# Editing a Nanobody Against UPF0311 Protein CL433_02755

The target, UPF0311 protein CL433_02755 from Actinomycetota: MELIPLCTLDATIGGMHLIGAGPAGARTIAEVSGGSVTGERLNGTVKGNAAADWMRTSKDGIASLDVRVVVETDDGALIYITYEGRADWSEGPGTKPIYMAPKFETSDERYTWLNAVQAVGKGQLGAGAVSYEIAEVR

The starting binder, a nanobody of 118 residues: EVQLVESGGGLVQPGRSLTLSCAASGFKYKLLIMGWYRQAPGKQRELVAAIDGIFTEYADSVKGRFTISRDNAKNSIYLQMNSLRPEDTALYYCAREQWEGDSGVWVWGQGTQVTVSS

Predicted complex (target, then binder):
């Protein structure tokens, strides 16, 4: 199994909604206010205002990320990106890396090769932003 | 048992600042919400600011003027209130969510009064 570099995803965090404890753990919703994708084969920016992380955190501090985002490439293609992820945040949000598994959807012929890609990534949450290094699994 | 003790309220003139403090004793719940809520006479209690680690949420009416922070070592949160207005006059409560079994429950302090008047 090989990991081939694909891109860096950088996202800025906008509105935060701290729902708290519920039947699926502690719920936090983090709106994405912007961001970019940078790579040799894939470059673009977050499009629109629909992106968010619908995160839940277990009582022992394991965060489960659930993110949907639209990216417009620099040459005008729309790519839908979705990922689930995990982070050991038993010591608090952002204290350890996020591990995530992005998938891609597009009808733009220049990027339809992404539709068959399974990716994995590792990221770090900082103040108001998150950055992921993403690789394609082959 | 978690207990919350607020301090730092008082009477101030408009445009001035106050810092509220809330010390929690008992179990630490690093992953759950702590926050400041306020209630003016004749109004419902409303969120002012909440924090869960580095995640923060603010009421629209206080964004840019108030800042919540947390000191995990002291089990404390703070509310820095700048550019105070008469409409910020309220009883300010510290609150914390904690797990009780499989349910979240809220613990509230007694409140500290903030009065903003000329």

The site included a target strand running from M16 to A21, which offered both hydrophobic side chains and backbone groups for hydrogen bonding. Nearby on the target lay the nonpolar M55, W89, P93 and L125, and a loop bearing the positively charged K59. Residues are numbered sequentially along each chain, without an antibody numbering scheme.

In the starting binder, I33 of CDR1, E57 of CDR2 and E97 of CDR3 lay along that strand. Binder I54 and F55 covered the nonpolar patch, while W99, G101 and D102 met target K59. All structures and all gains or losses in binding were computed predictions, untested by experiment.

## Mutant 1

Changing I to L at position 33 and E to D at position 97 gave a poorer predicted binder than the starting design. Binder I33 had rested on target L18 and G20, while binder E97 had lain against target G20 and A21 and hydrogen-bonded to the A21 backbone. The mutant could not be placed reliably on the target. Altered branching or a shorter acidic side chain may have spoiled the fit, but the two effects were not separated.

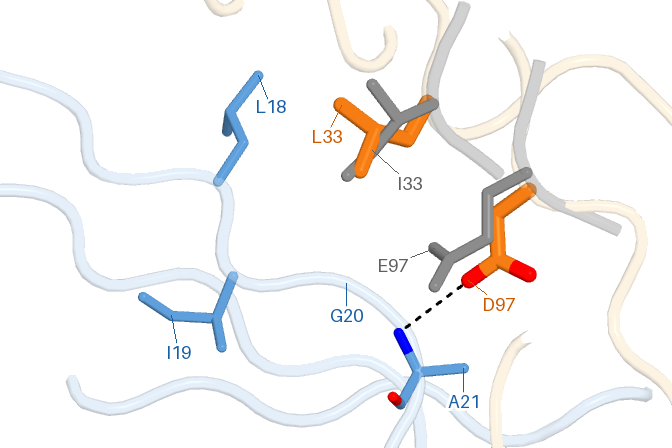
I to L at position 33 and E to D at position 97, with old side chains in gray, new ones in orange and target L18 through A21 in blue. Only one of the repeated predictions is pictured each time, with dashes for its possible hydrogen bonds; the discussion ignores those that don't recur across predictions.

## Mutant 2

A single edit, D to F at position 52, produced a better predicted binder. The CDR2 aspartate had only grazed target L18, T28 and P93, whereas the phenylalanine packed against target L18, A26 and T57. Binder Y29 also gained contact with target K59. A carboxylate is costly to bury without a polar partner, so an aromatic ring probably suited this largely nonpolar surface better. This mutant became the running best.

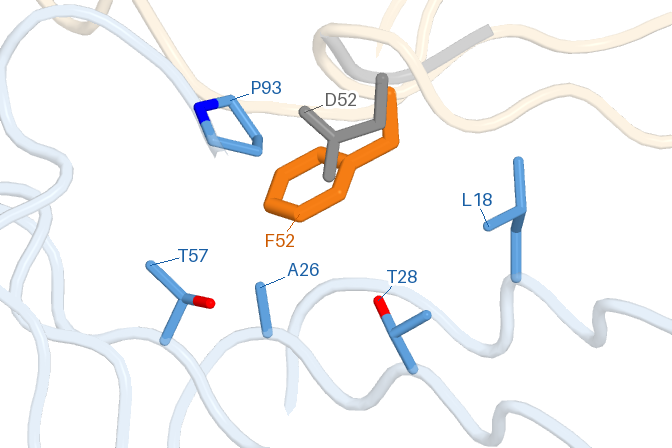
D to F at position 52, with target L18, A26, T28, T57 and P93.

## Mutant 3

With E to V at position 57, the design was a poorer predicted binder than the running best. The glutamate had both touched target L18 and hydrogen-bonded to its backbone. Valine lay against target M16 and L18, but its side chain could not form that bond. The extra hydrophobic contact apparently did not repay the loss of a polar link to the strand.

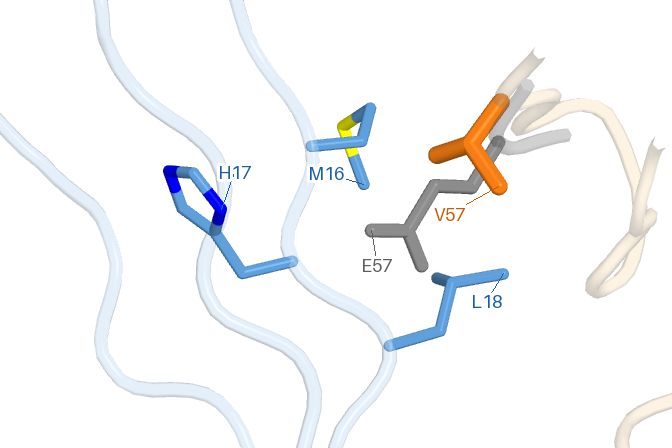
E to V at position 57, beside target M16, H17 and L18.

## Mutant 4

The pair L to I at position 31 and S to G at position 103 made a poorer predicted binder. Binder L31 had leaned on target P93, while the isoleucine only brushed target S58, K59, G61 and W89. Position 103 stayed at the fringe near target A21, and binder D102 lost its salt bridge to target K59. The decline could not be assigned to either edit alone.

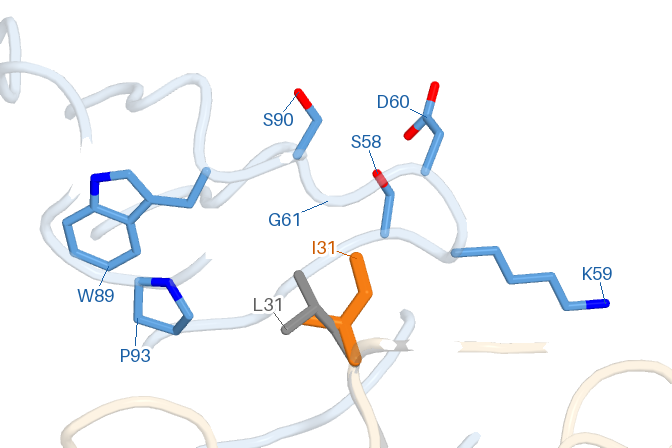
L to I at position 31, with target S58 through G61, W89, S90 and P93.

## Mutant 5

This mutant combined T to Y at position 56 with E to Q at position 57 and was a poorer predicted binder. The tyrosine, like the threonine before it, hardly reached the target. Glutamine preserved both the packing and the backbone hydrogen bond at target L18, and binder F52 gained contact with target T28. The contacts therefore did not explain the result.

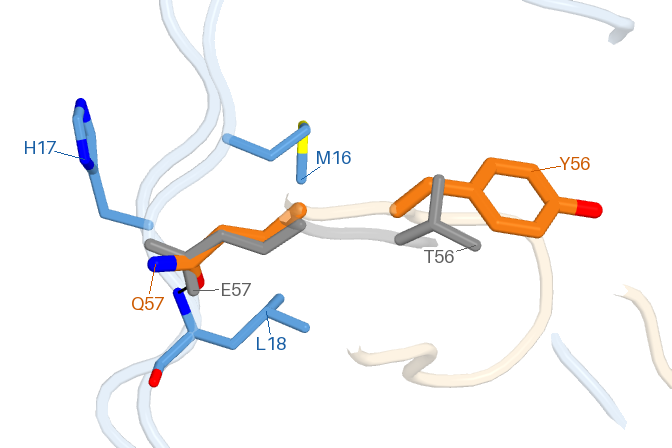
T to Y at position 56 and E to Q at position 57, near target M16, H17 and L18.

## Mutant 6

Changing L to V at position 32 and S to G at position 103 yielded a better predicted binder. Binder L32 had skimmed target A21, and valine made no consistent target contact. The glycine lay loosely beside target A21 and G22, and the salt bridge from binder D102 to target K59 was again lost.

Nothing in these contacts accounted for the gain. Mutant 4 had shared the glycine, which hinted at a role for valine, perhaps in shaping CDR1, but valine was not tested alone. Both edits joined F52 in the running best.

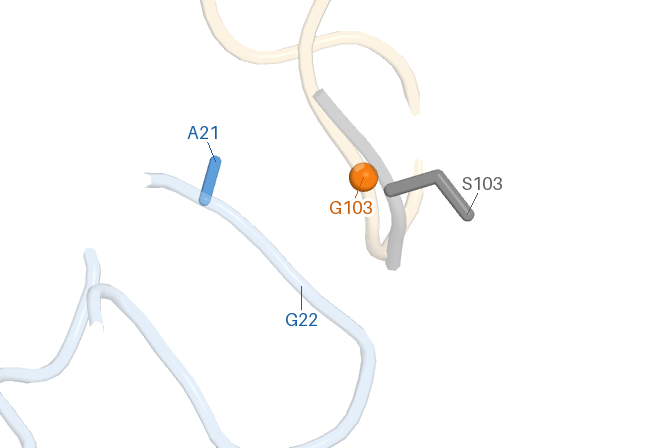
S to G at position 103, beside target A21 and G22.

## Mutant 7

A to D at position 50, together with G to Y at position 104, gave a much poorer predicted binder. These small residues had made only glancing contact, alanine with target L18 and glycine with target A21. No dependable bound arrangement emerged for the mutant. A charge near the leucine or a bulky ring in place of glycine could each have been disruptive.

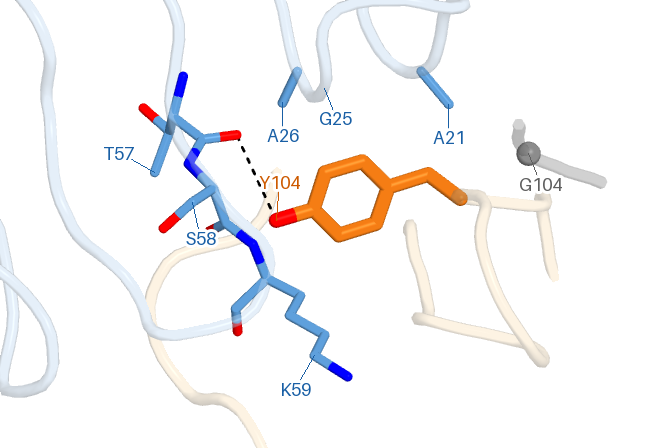
G to Y at position 104, with target A21, G25, A26 and T57 through K59.

## Mutant 8

The lone edit E to S at position 97 made the design a far poorer predicted binder. Serine still hydrogen-bonded to the backbone of target A21, but it lacked the glutamate's packing against target G20 and A21. Binder F52 also lost contact with target A26. The hydrogen bond alone thus seemed insufficient, and glutamate probably contributed through its methylene groups as well as its polar tip.

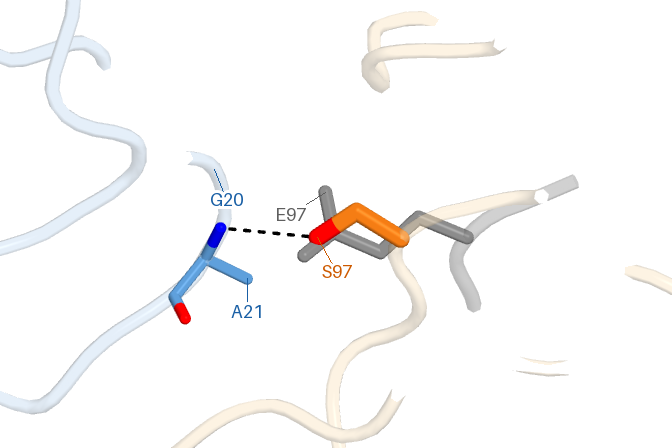
E to S at position 97, beside target G20 and A21.

## Mutant 9

With E to L at position 57 and D to T at position 102, the mutant was a much poorer predicted binder. Binder E57 had contacted target H17 and L18 and bonded to the L18 backbone, whereas binder D102 had scarcely met target G22 and P23. The mutant's placement was uncertain. Leucine's inability to form the hydrogen bond was a plausible cause, although the threonine could also have contributed.

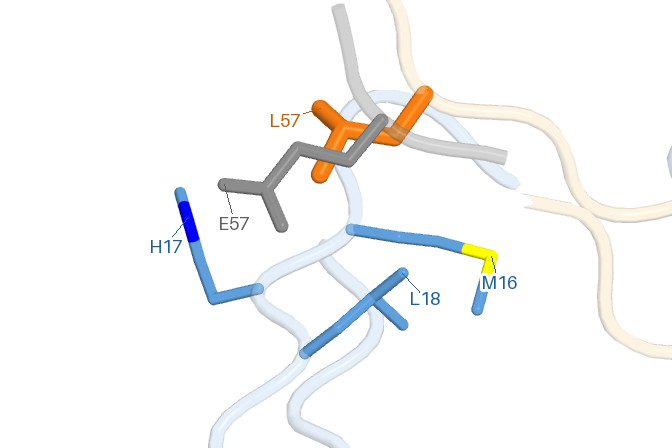
E to L at position 57, with target M16, H17 and L18.

## Mutant 10

Two CDR3 edits, D to M at position 102 and G to L at position 104, resulted in a far poorer predicted binder. The aspartate had sat loosely by target G22 and P23, and the glycine by target A21. The mutant had no reliable bound structure. Since little direct contact was at stake, the larger hydrophobic residues may instead have disturbed the loop's shape.

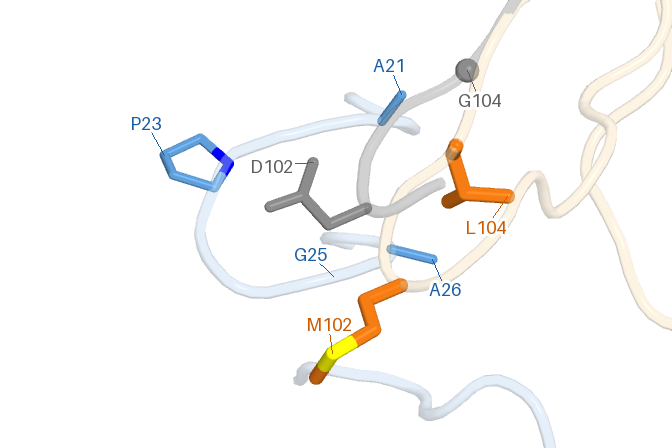
D to M at position 102 and G to L at position 104, near target A21, P23, G25 and A26.

## Mutant 11

Changing F to L at position 52 and W to S at position 99 left a much poorer predicted binder. Binder F52 had covered target L18, A26 and T57, and binder W99 had spanned target A21, G25, A26 and K59. Without the two rings, the nanobody could not be positioned with confidence. The smaller side chains probably supplied too little packing surface, though each edit's share was unknown.

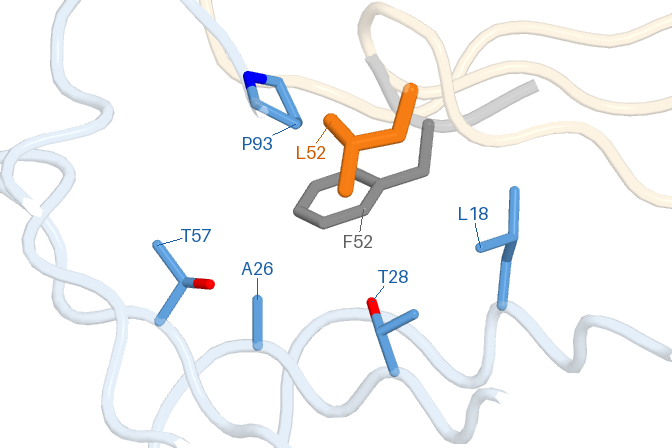
F to L at position 52, with target L18, A26, T28, T57 and P93.

## Mutant 12

The mutant carrying G to E at position 53 and F to M at position 55 was a far poorer predicted binder. The glutamate pressed against target P93, which glycine had hardly touched. Methionine kept the phenylalanine's contacts with target M16 and M55 but exchanged target L125 for T28. Binder F52 also reached target T28, while binder I54 lost target L125. This suggested an unfavorable shift of CDR2 away from that leucine, which either edit might have caused.

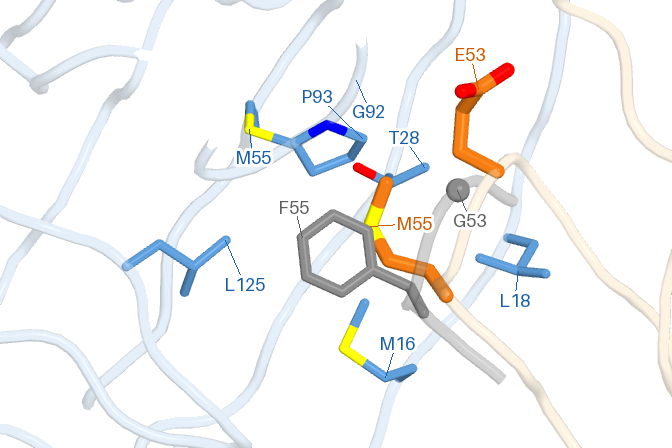
G to E at position 53 and F to M at position 55, with target M16, T28, M55, P93 and L125.

## Mutant 13

E to D at position 97 and W to R at position 99 together produced a much poorer predicted binder. The original residues had both engaged target A21, with the tryptophan extending to target K59. The new contacts could not be determined reliably. Aspartate may have been too short to pack along the strand, and arginine would have replaced a broad ring with a positive charge near the lysine.

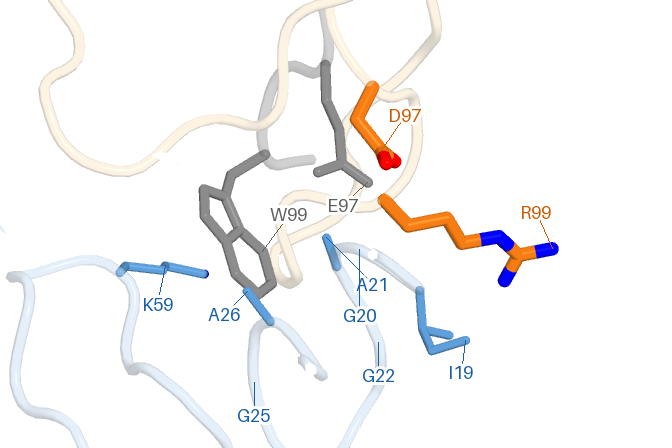
E to D at position 97 and W to R at position 99, laid onto the earlier design's pose, with target I19 through G22, G25, A26 and K59.

## Mutant 14

The edit F to D at position 52 restored the starting residue and gave a far poorer predicted binder. Aspartate kept contact with target L18 but not with A26 or T57, and binder Y29 no longer rested on target K59. As the reverse of mutant 2, this single edit supported the value of the ring in a second sequence background.

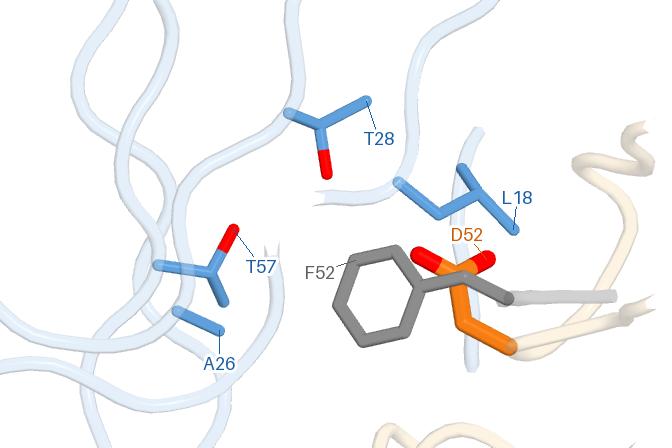
F to D at position 52, beside target L18, A26, T28 and T57.

## Mutant 15

Combining Y to L at position 29 with E to D at position 57 made a much poorer predicted binder. Leucine lost the tyrosine's contact with target K59. Aspartate, one methylene shorter than glutamate, touched target M16 and L18 without the backbone hydrogen bond.

Elsewhere, binder K30 gained a salt bridge to target E91, and binder L31 met target S90. However, binder I33, F52 and G101 lost their links to target G20, A26 and K59, respectively. The losses across all three CDRs apparently outweighed the gains.

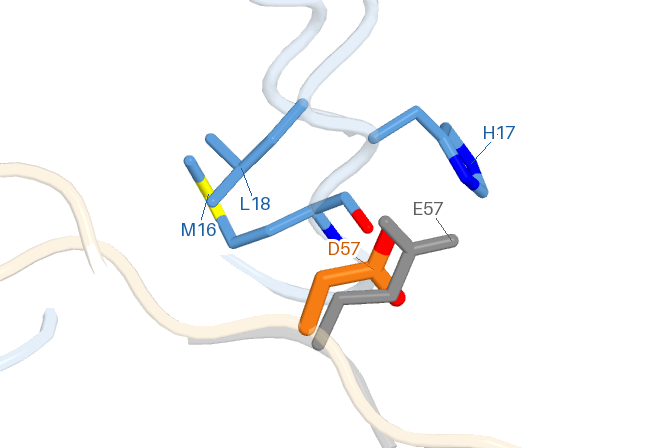
E to D at position 57, with target M16, H17 and L18.

## Mutant 16

After F to L at position 52 and G to D at position 101, the design was a far poorer predicted binder. Leucine only grazed target L18, T28 and P93, and binder I33 lost target G20. At position 101, a salt bridge to target K59 replaced a backbone hydrogen bond. Binder F55 and W99 gained contacts with target T28 and S58, respectively. The leucine's loose fit suggested that position 52 needed size and shape as well as hydrophobicity, although that edit was not isolated.

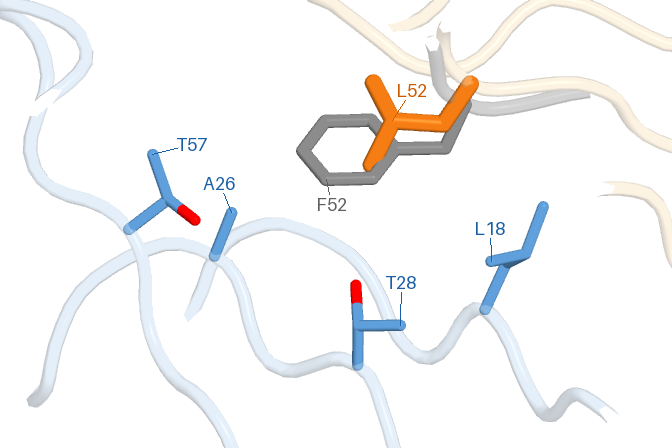
F to L at position 52, near target L18, A26, T28 and T57.

## Mutant 17

Changing L to I at position 31 and G to Y at position 103 gave a better predicted binder. Isoleucine kept the leucine's contact with target P93 and added target G61, while binder F52 also reached P93. The tyrosine, like the glycine, only brushed target A21 and G22.

Closer packing around the proline may have helped. Yet the same isoleucine had fitted loosely in mutant 4, so its effect probably depended on the residues at binder positions 32 and 103. Both edits entered the running best.

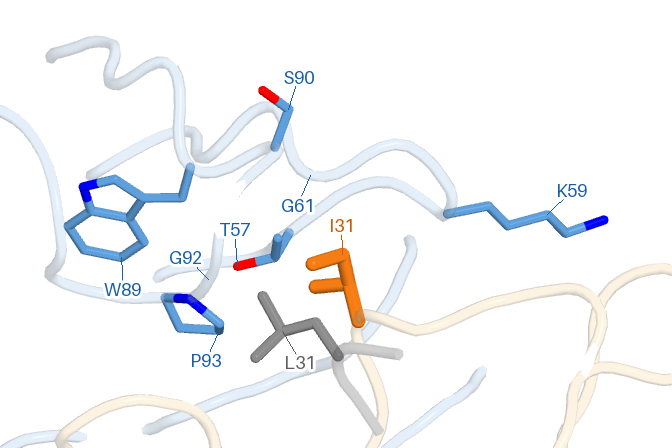
L to I at position 31, with target K59, G61, W89, S90 and P93.

## Mutant 18

G to Y at position 53, paired with E to D at position 57, yielded a much poorer predicted binder. Where glycine had made little contact, tyrosine lay against target G92 and P93 and hydrogen-bonded to the P93 backbone. Aspartate, however, lost the contact with target M16 and the bond to the L18 backbone. Binder F52 also parted from target P93, and binder F55 from target M55 and W89. The new contacts seemingly could not offset these losses.

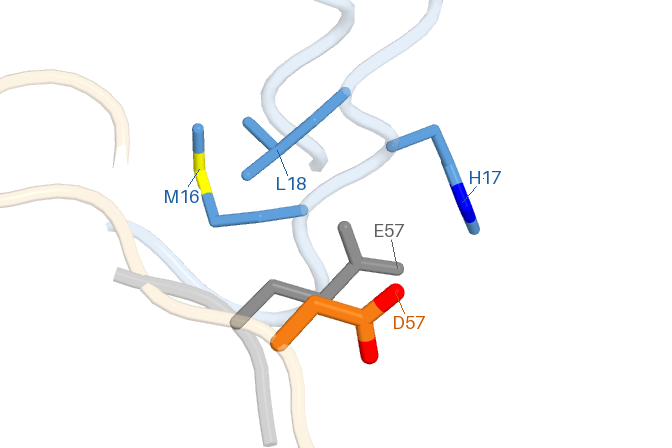
E to D at position 57, beside target M16, H17 and L18.

## The final design and the target's preferences

Mutant 17 was the best design overall and a far better predicted binder than the start. It carried L to I at position 31, L to V at position 32, D to F at position 52 and S to Y at position 103, and its interface was modelled with confidence.

Final sequence: EVQLVESGGGLVQPGRSLTLSCAASGFKYKIVIMGWYRQAPGKQRELVAAIFGIFTEYADSVKGRFTISRDNAKNSIYLQMNSLRPEDTALYYCAREQWEGDYGVWVWGQGTQVTVSS

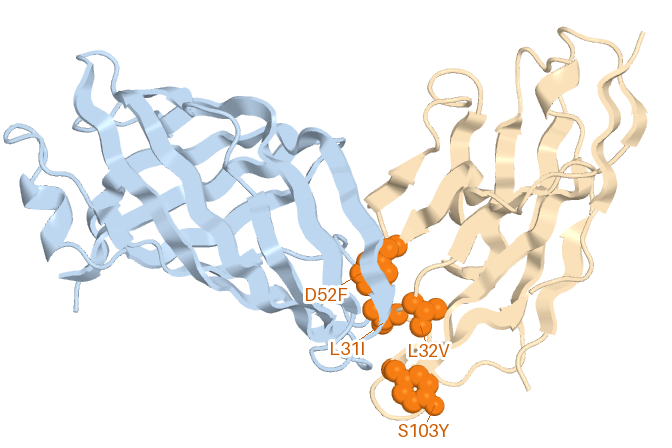
The final complex, with the target in pale blue, the binder in pale orange and side chains that differ from the start as orange spheres.

The predictions favored an aromatic, hydrophobic center. Binder F52, the only gain traced to a single edit, covered target L18, A26, T57 and P93. Binder I54 and F55 engaged the patch around target L125, and binder W99 reached from target A21 to K59. Binder I31 and I33 added aliphatic packing.

Along the target strand, the predictions favored glutamates at binder positions 57 and 97, long enough both to pack and to hydrogen-bond to the backbone of target L18 and A21. Binder Y29, G101 and D102 surrounded target K59, and binder K30 paired with target E91, although neither salt bridge was shown to be essential.

The predictions disfavored shortening either glutamate, making position 57 nonpolar or replacing the central rings. Larger residues at binder G53 and G104 also fared badly, though only paired edits tested them. New contacts generally did not improve predicted binding when they came at the expense of the central packing or the hydrogen bonds to the strand.